Side-chain swaps in a minibinder against a Pyrobaculum DUF99 protein

An arginine stood out on one helix of the target, a DUF99 family protein from an unclassified Pyrobaculum, with a glutamate one turn away and exposed leucines close by. The starting minibinder, 63 residues long, laid two helices across this site. Every structure and every effect on binding described here was computed, and none was measured.

Target sequence, possibly one domain of the protein: MQTCIVAERYGNRCLGEYLGADIGGKILHKPNYGRELILRSIVHEVRPRCRLLLVVIDYETSRDARQLVDTHFDLRQVCEKVWIGVGKGKLAGVIAVVLDPHVEGFAERLGLNPGDKLKHEDACRHIRRELERNENAKYKFYECLQKLKSETKNLLARSA

Starting binder: MTEAQKEADRQLAELEKGMNELQERLEKQGGDTEESKAALEAKRDKQRPKAIAALNKYLEDDS

Backbone model:
């Protein structure tokens, strides 16, 4: 039984693919899931097939959107404006990786200029290309990715 | 099905439709999408608080 990853649109999926490659996780999604649909329905559909379920979602900017995540996950920060935590209640057994405010902001902090490309199906190809040609961004990305992988493994060891 | 579950499902269906419209516009790309992109984003921004409120109620309902 495997680790499953569900992510918002294509940019978040790209981070999920990088994280999944190391921990043996598989991306399970249809392309255009929004955060709210994931948390209401999709996690319950996929949870029974998974030893662990990660969701890669945006924090967003509005107060109510951020409070949704704060209320239902026990988050801790692992990188600059990147959070991870376990779900509560109906979301028990789900681990969230949360990008503040969104994956575009994450890319910008790496020094990338994503524009709207992270909202297209080619987003991961674009990100991989940008990381190959920008060593500072590559270093920052992999540094954060290692912290996420380590924390995911810690949470997995503590969750059932 | 509780009223909270029904309301969450209804609000999420509306939000999902708006997000699909936005995604469809983004995939077509072009300079002519900036105004209609903004309108779709504004629609999403109006729909999302309702969906969030309904989702919060659903998530808290059985605890």
């Amino acid at each position: 039984m495997q680790t499953c990853i569900v992510a918002e649109r294509y940019g978040n999926r790209c981070l999920g693919e990088y994280l999944g490659a190391d921990i043996g996780g598989k991306i399970l999604h249809k392309p255009n899931y929004g955060r709210e649909l994931i948390l209401r329905s999709i996690v319950h559909e996929v949870r029974p097939r998974c030893r662990l379920l990660l969701v890669v979602i945006d924090y967003e900017t509005s107060r109510d959107a951020r409070q949704l995540v704060d209320t239902h996950f026990d988050l801790r920060q692992v990188c600059e404006k990147v959070w991870i935590g376990v779900g509560k209640g109906k979301l028990a057994g789900v681990i969230a990786v949360v990008l503040d405010p969104h994956v575009e902001g994450f890319a910008e902090r790496l020094g990338l200029n994503p524009g709207d490309k992270l909202k297209h199906e080619d987003a991961c190809r674009h990100i991989r290309r940008e990381l190959e040609r920008n060593e500072n961004a590559k270093y920052k990305f992999y540094e954060c990715l290692q912290k996420l992988k380590s924390e995911t493994k810690n949470l997995l060891a503590r969750s059932a | 099905m509780t009223e909270a579950q029904k309301e969450a499902d209804r609000q999420l269906a509306e939000l999902e439709k708006g997000m699909n419209e936005l995604q469809e516009r983004l995939e077509k790309q072009g300079g002519d999408t900036e105004e209609s992109k903004a309108a779709l984003e504004a629609k999403r921004d109006k729909q999302r608080p309702k969906a969030i409120a309904a989702l919060n109620k659903y998530l808290e309902d059985d605890s």

Each step altered the parent sequence, meaning the best design up to that point.

Step 1. Arginine went in place of the binder's Lys37, which formed a salt bridge with target Asp116. The variant was predicted to bind about as strongly as the parent sequence, which was retained. The arginine only grazed Asp116, suggesting that the salt bridge had contributed little.

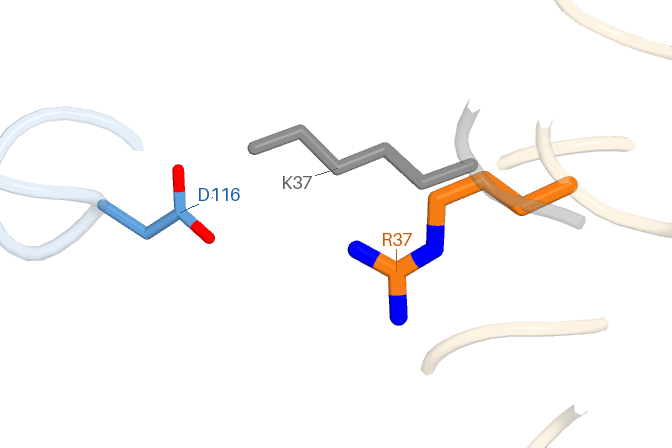
Arginine in place of Lys37 near target Asp116, with the old side chain gray, the new one orange and target residues blue. Each close-up shows one of several predicted models, with close polar atoms joined by dashes; only those that persist from model to model count as bonds in the text.

Step 2. The binder received glutamate in place of Asp9, alanine in place of Met19, isoleucine in place of Asn56 and valine in place of Tyr58. On the target, Asp9 had paired with Arg40, Met19 had brushed Asn32 and Gly34, and Asn56 had hydrogen-bonded to His72. Tyr58 had rested on Arg40 and Lys90, with hydrogen bonds to His44 and, through backbone, to Lys90. The predicted consequence for complex formation was a large loss, and the set was dropped. No reliable binding arrangement emerged. Lost hydrogen bonds may have mattered, but no single swap could be blamed.

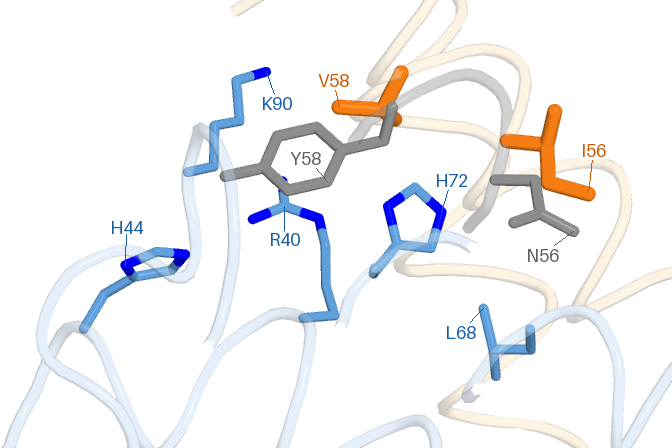
Valine in place of Tyr58 and isoleucine in place of Asn56, overlaid on the parent pose beside target Arg40, His44, His72 and Lys90.

Step 3. This binder carried glutamine in place of Asn20, threonine in place of Glu27, lysine in place of Arg48 and valine in place of Leu59. The first two had scarcely reached the target. Arg48 had formed salt bridges with target Glu36 and Glu60, close to the like-charged Arg35, while Leu59 had leaned on target His72 and Leu91. According to the model, the swaps likely diminished binding greatly, and none was kept. The binder's placement became uncertain, perhaps because positions 48 and 59 both lost reach.

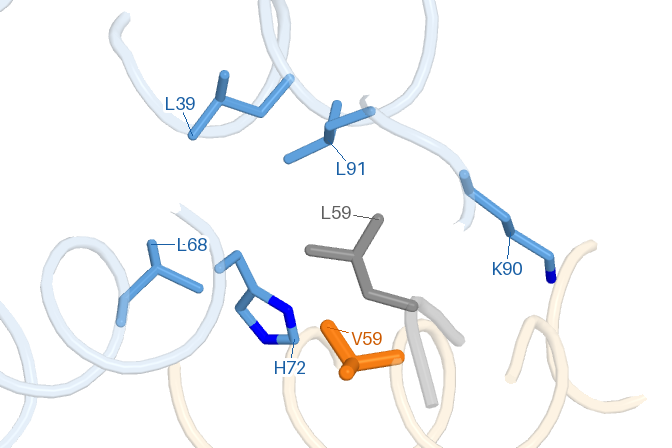
Valine in place of Leu59, overlaid on the parent pose among target Leu39, His72 and Leu91.

Step 4. The binder took glutamate in place of Asp9, histidine in place of Asn20, histidine in place of Arg48 and tyrosine in place of Ile52. Asp9 and Arg48 had supplied their salt bridges, Asn20 had skimmed target Asn32, and Ile52 had nestled against target Glu36, Asp64, Ala65 and Leu68. With these swaps, predicted affinity fell steeply, so the parent sequence stayed. No dependable complex was found. Crowding by the tyrosine was one possible cause among several.

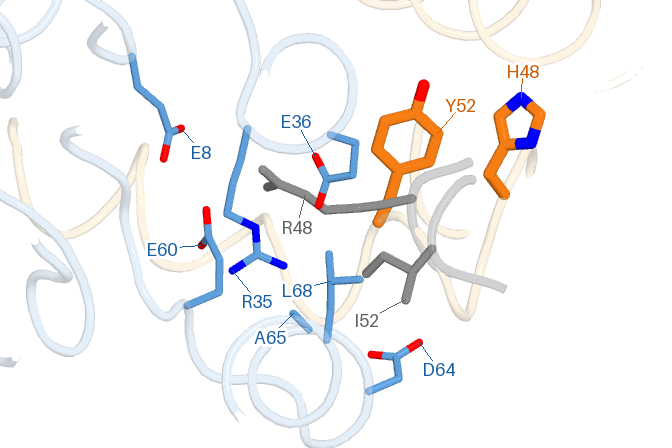
Tyrosine in place of Ile52 and histidine in place of Arg48, overlaid on the parent pose near target Glu36, Glu60, Asp64 and Leu68.

Step 5. Alanine went in place of the binder's Leu55, which lay against target Glu36, Leu39, Arg40 and Leu68. The prediction placed this variant far above the parent sequence, and it became the new parent. The alanine touched only Glu36 and Leu68, and the binder shifted. Binder Glu16 gained a hydrogen bond to target Tyr33 and a salt bridge with Arg40, and binder Met1 reached target Lys90. Binder Leu12 and Leu15 left target Glu36, while binder Gln23 lost its hydrogen bond to the backbone of target Lys119. The leucine, despite its contacts, had probably propped the binder away from a better fit.

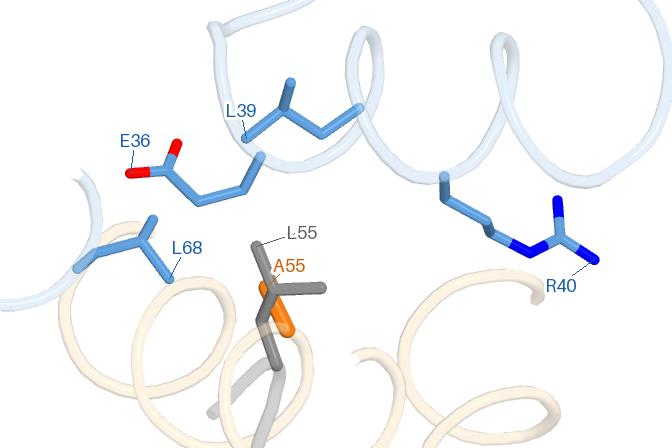
Alanine in place of Leu55, facing target Glu36, Leu39, Arg40 and Leu68.

Step 6. The binder received aspartate in place of each of Glu16, Glu41 and Asn56, and threonine in place of Ile52. On the target, Glu16 had engaged Tyr33, Leu37 and Arg40, and Glu41 had paired with Lys119. Ile52 had covered Glu36, Asp64 and Ala65, and Asn56 had touched Leu68 and hydrogen-bonded to His72. The variant was predicted to bind far less strongly than the parent sequence and was discarded. It had no trustworthy pose. Shorter acids and a less hydrophobic position 52 could each have contributed.

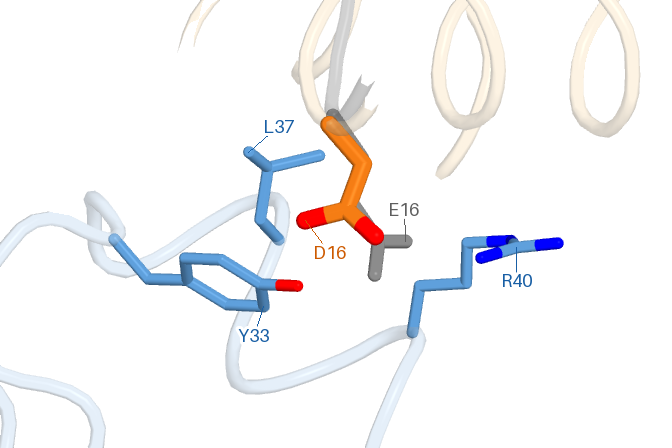
Aspartate in place of Glu16, overlaid on the parent pose beside target Tyr33, Leu37 and Arg40.

Step 7. Aspartate in place of the binder's Glu16 was tried alone. The glutamate had hydrogen-bonded to target Tyr33, lain against Tyr33 and Leu37, and formed a salt bridge with Arg40. The computed effect on complex formation was a large loss, and glutamate stayed. The model could not place the variant with confidence. Because the charge was unchanged, length probably mattered: one methylene less may have left the carboxylate unable to reach both polar partners.

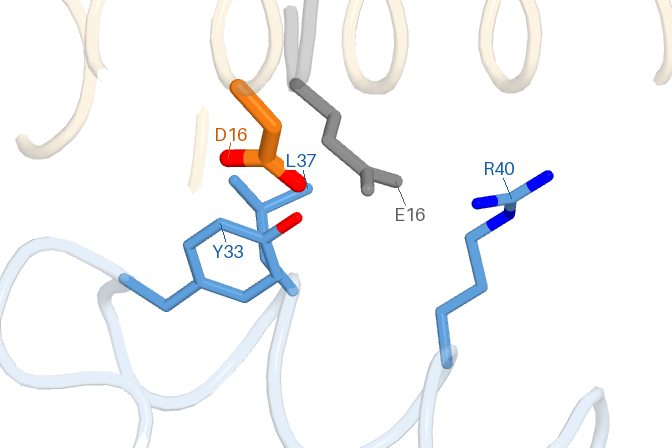
Aspartate in place of Glu16 as a single swap, overlaid on the parent pose with target Tyr33, Leu37 and Arg40.

Step 8. Valine went in place of the binder's Leu59, which sat among target Leu39, His72 and Leu91. By the model's account, this likely weakened binding a great deal, and it was not adopted. Valine still touched His72 and Leu91, and its backbone hydrogen-bonded to that of target Lys90. It missed Leu39, however, and binder Met1 came off Lys90. The shorter side chain apparently could not fill this hydrophobic recess.

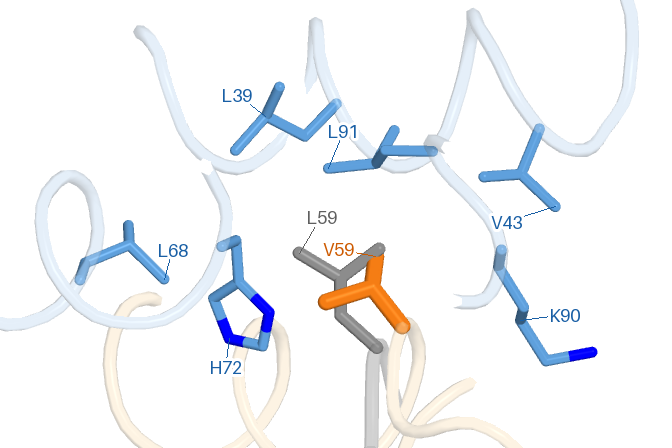
Valine in place of Leu59, with target Leu39, His72, Lys90 and Leu91.

Step 9. Phenylalanine went in place of the binder's Ile52, which rested on target Glu36, Asp64 and Ala65. With this swap, modelled affinity slipped, so isoleucine was kept. The ring met Glu36 and Ala65 but not Asp64, and binder Ala55 lost touch with target Leu68. A broad, flat side chain seemed to fit here less well than a compact branched one.

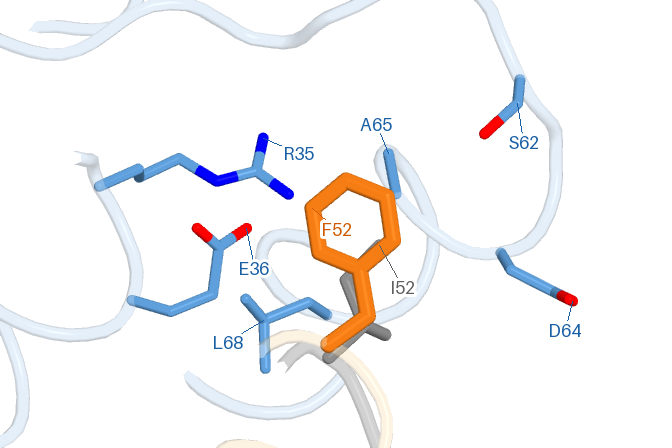
Phenylalanine in place of Ile52, near target Glu36, Asp64, Ala65 and Leu68.

Step 10. The binder took asparagine in place of Met1, isoleucine in place of Ala55, lysine in place of Tyr58 and lysine in place of Glu60. On the target, Met1 had touched Lys90, Ala55 had met Glu36 and Leu68, and Tyr58 had covered Arg40 and Val43. Binder Glu60 had made a backbone hydrogen bond to target Lys90. The calculation put the variant far below the parent sequence, which remained. No convincing pose was found. Renewed bulk at position 55 was a possible cause, as was positive charge near target Arg40 and Lys90.

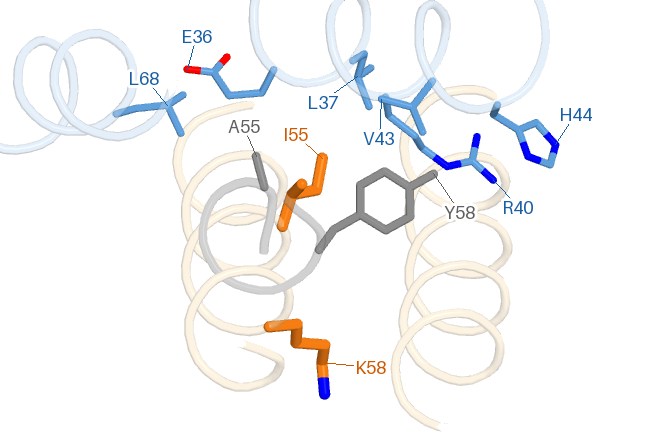
Lysine in place of Tyr58 and isoleucine in place of Ala55, overlaid on the parent pose near target Glu36, Arg40, Val43 and Leu68.

Step 11. This binder had tyrosine in place of Leu40, histidine in place of Arg48, arginine in place of Ala55 and tyrosine in place of Leu59. On the target, Leu40 had grazed Asn32 and Arg48 had paired with Glu60. Ala55 had faced Glu36 and Leu68, and Leu59 had filled the recess by Leu39, His72 and Leu91. Predicted binding was far weaker than for the parent sequence, and the swaps were set aside. The pose was unresolved, possibly because positions 55 and 59 were overfilled.

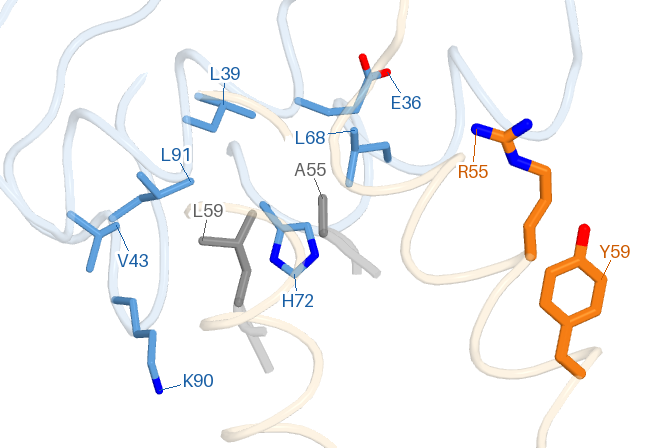
Tyrosine in place of Leu59 and arginine in place of Ala55, overlaid on the parent pose near target Glu36, Leu39, His72 and Leu91.

Step 12. The binder received glutamate in place of Asp9, aspartate in place of Glu16, and phenylalanine in place of both Ala55 and Leu59. Both acids had paired with target Arg40, while Ala55 and Leu59 had lain along target Glu36, Leu68, Leu39, His72 and Leu91. The predicted result for the complex was a large loss, and nothing was carried forward. The model gave no secure placement. Aspartate at position 16 had done as much alone, so the phenylalanines could not be judged.

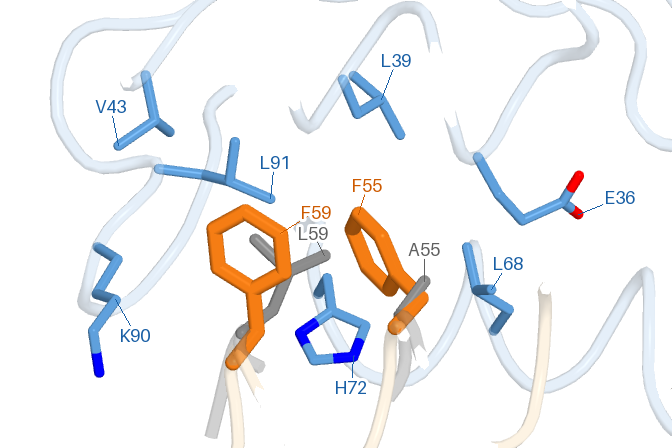
Phenylalanine in place of both Leu59 and Ala55, with target Glu36, Leu39, Leu68, His72 and Leu91.

Step 13. Threonine went in place of the binder's Asn56, which touched target Leu68 and hydrogen-bonded to His72. The model indicated that binding was likely much diminished, and asparagine stayed. No reliable pose remained. Threonine is polar too, but its hydroxyl may have fallen short of His72, and its branching near the backbone suits a helix poorly.

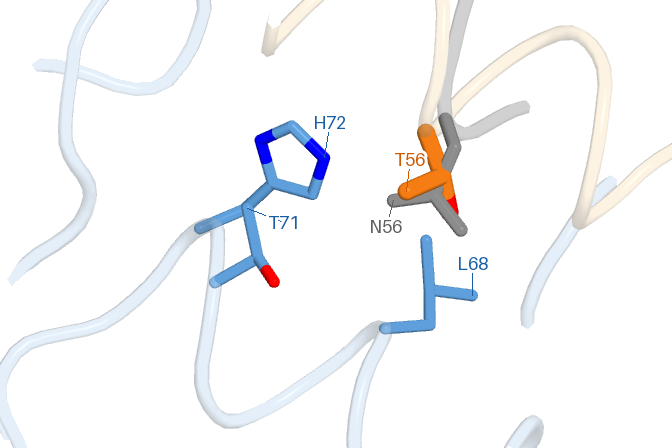
Threonine in place of Asn56, overlaid on the parent pose beside target Leu68, Thr71 and His72.

Step 14. The binder took glutamate in place of Ala13, aspartate in place of Glu41, arginine in place of Ile52 and threonine in place of Leu59. On the target, Ala13 had brushed Arg40 and Glu41 had paired with Lys119. Ile52 had sat on Glu36, Asp64 and Ala65, and Leu59 on Leu39, His72 and Leu91. With these swaps, expected affinity dropped sharply, and the parent sequence stood. The binding arrangement was uncertain. Making two hydrophobic contact residues polar was a plausible cause, though neither swap was isolated.

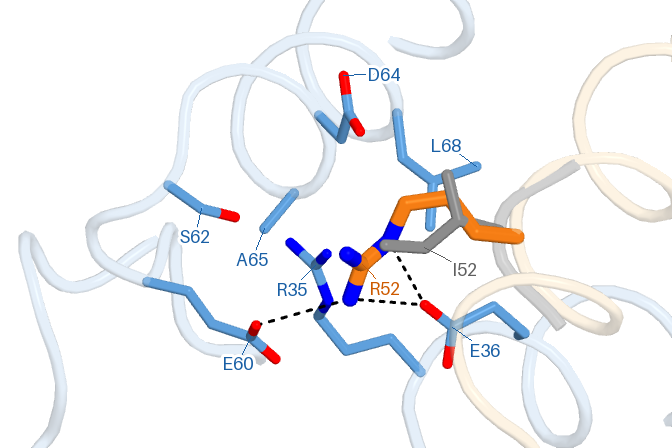
Arginine in place of Ile52, near target Glu36, Glu60, Asp64 and Ala65.

Step 15. Methionine went in place of the binder's Tyr58, which lay on target Arg40 and Val43. The prediction ranked the variant above the parent sequence, and it took over as parent. Methionine kept only the Arg40 contact, but binder Asp9 now touched and hydrogen-bonded to target His44. The slimmer, flexible side chain may have made room for that pairing while still covering the arginine's aliphatic stem.

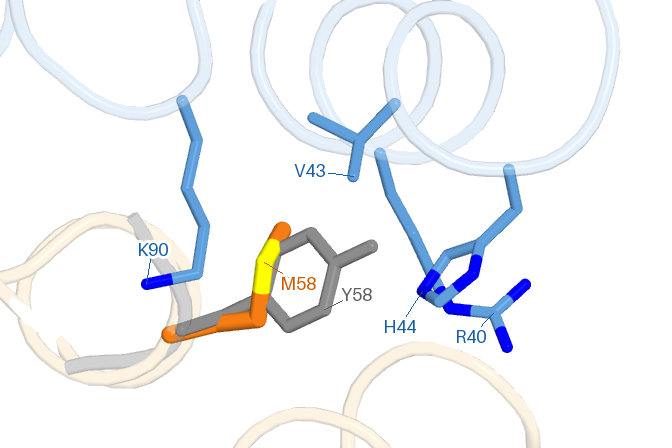
Methionine in place of Tyr58, with target Arg40, Val43, His44 and Lys90.

Step 16. Arginine was again put in place of the binder's Lys37, which now rested against target His120. The variant was predicted to bind about as well as the parent sequence and was not adopted. Arginine only skimmed target Lys119 and His120, and binder Glu41 no longer lay against Lys119. These peripheral contacts appeared to count for little.

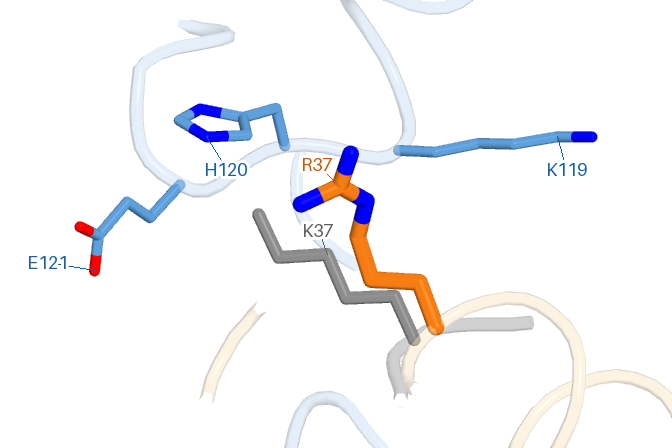
Arginine in place of Lys37, near target Lys119, His120 and Glu121.

Step 17. Aspartate went in place of the binder's Glu27, which had no lasting contact with the target. The modelled consequence for complex formation was a large loss, so glutamate stayed. No dependable pose was obtained, and the contacts did not explain why. Aspartate's lower helix propensity may have played a part.

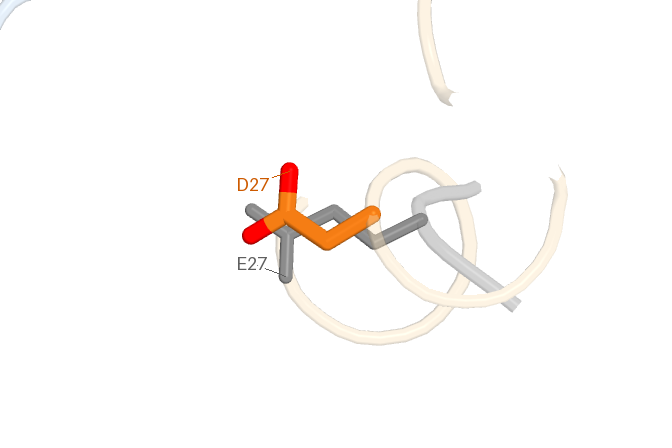
Aspartate in place of Glu27, overlaid on the parent pose, with no target residue close enough to draw.

Step 18. The binder received aspartate in place of Asn20, alanine in place of Lys28, serine in place of Lys46 and glutamine in place of Arg48. Asn20 had touched and hydrogen-bonded to target Tyr33, Arg48 had paired with target Glu60, and neither lysine had made steady contact. From what the model said, the set likely enhanced binding, and it became the parent sequence. Asp20 kept the Tyr33 contacts, and Gln48 hydrogen-bonded to target Glu36 and Glu60. Ala28 and Ser46 stayed clear of the target, and binder Ala55 left target Leu68. A neutral amide may have served both acids without repelling target Arg35, but the credit belonged to the set as a whole.

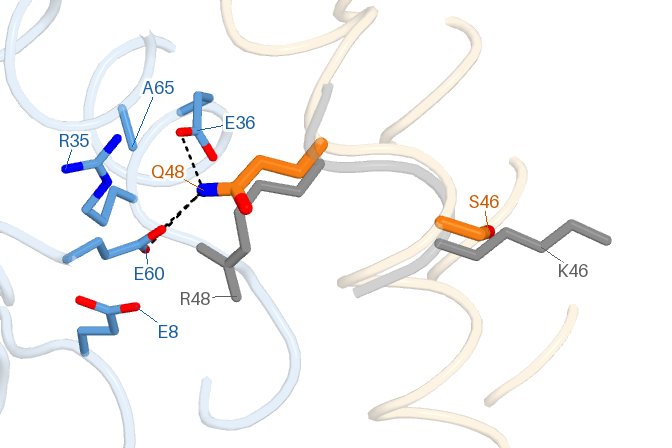
Glutamine in place of Arg48 and serine in place of Lys46, with target Arg35, Glu36 and Glu60.

Step 19. Isoleucine went in place of the binder's Asn56, the hydrogen-bond partner of target His72. With this swap, predicted affinity fell far, and asparagine was retained. The variant could not be placed reliably. Isoleucine's side chain cannot hydrogen-bond and, like threonine's, branches near the backbone, so either feature may have been responsible.

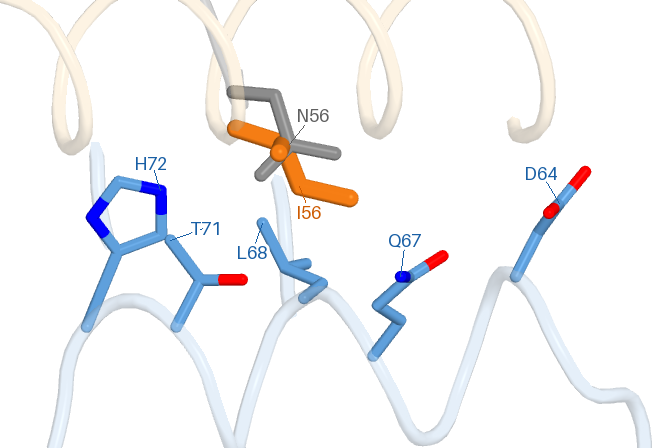
Isoleucine in place of Asn56, overlaid on the parent pose near target Leu68, Thr71 and His72.

The best design was the one from step 18, combining the swaps of steps 5, 15 and 18. It was predicted to bind far better than the starting binder, with a confidently modelled interface.

Final binder: MTEAQKEADRQLAELEKGMDELQERLEAQGGDTEESKAALEAKRDSQQPKAIAAANKMLEDDS

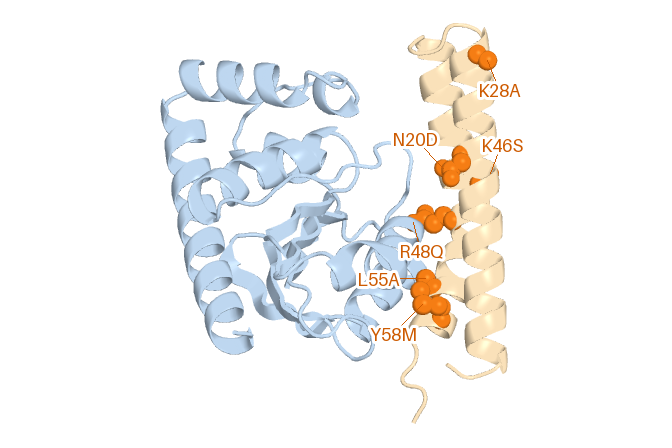
The whole final complex, with the target pale blue, the binder pale orange and the side chains that differ from the start shown as orange spheres.

On the binder's first helix, the predictions favored a full-length glutamate at position 16, reaching target Tyr33 and Arg40. It was flanked by Asp9, which engaged target Arg40 and His44, and by a small polar residue at position 20 against Tyr33.

On the second helix, they favored alanine at position 55 over target Glu36, with compact isoleucine at 52 against target Glu36, Asp64 and Ala65. They preferred asparagine at 56 for target His72, methionine at 58 along target Arg40, and leucine at 59 by target His72 and Leu91. Glutamine at 48 suited target Glu36 and Glu60, although it was tried only alongside other swaps. Position 37 accepted lysine or arginine.

The predictions argued against bulk at binder position 55, a phenylalanine ring at 52, threonine or isoleucine at 56, and shortening at 16 or 59. They also disfavored aspartate at 27, away from the interface. Overall, they favored side chains sized to let the helices settle against the target, even at the cost of some direct contacts.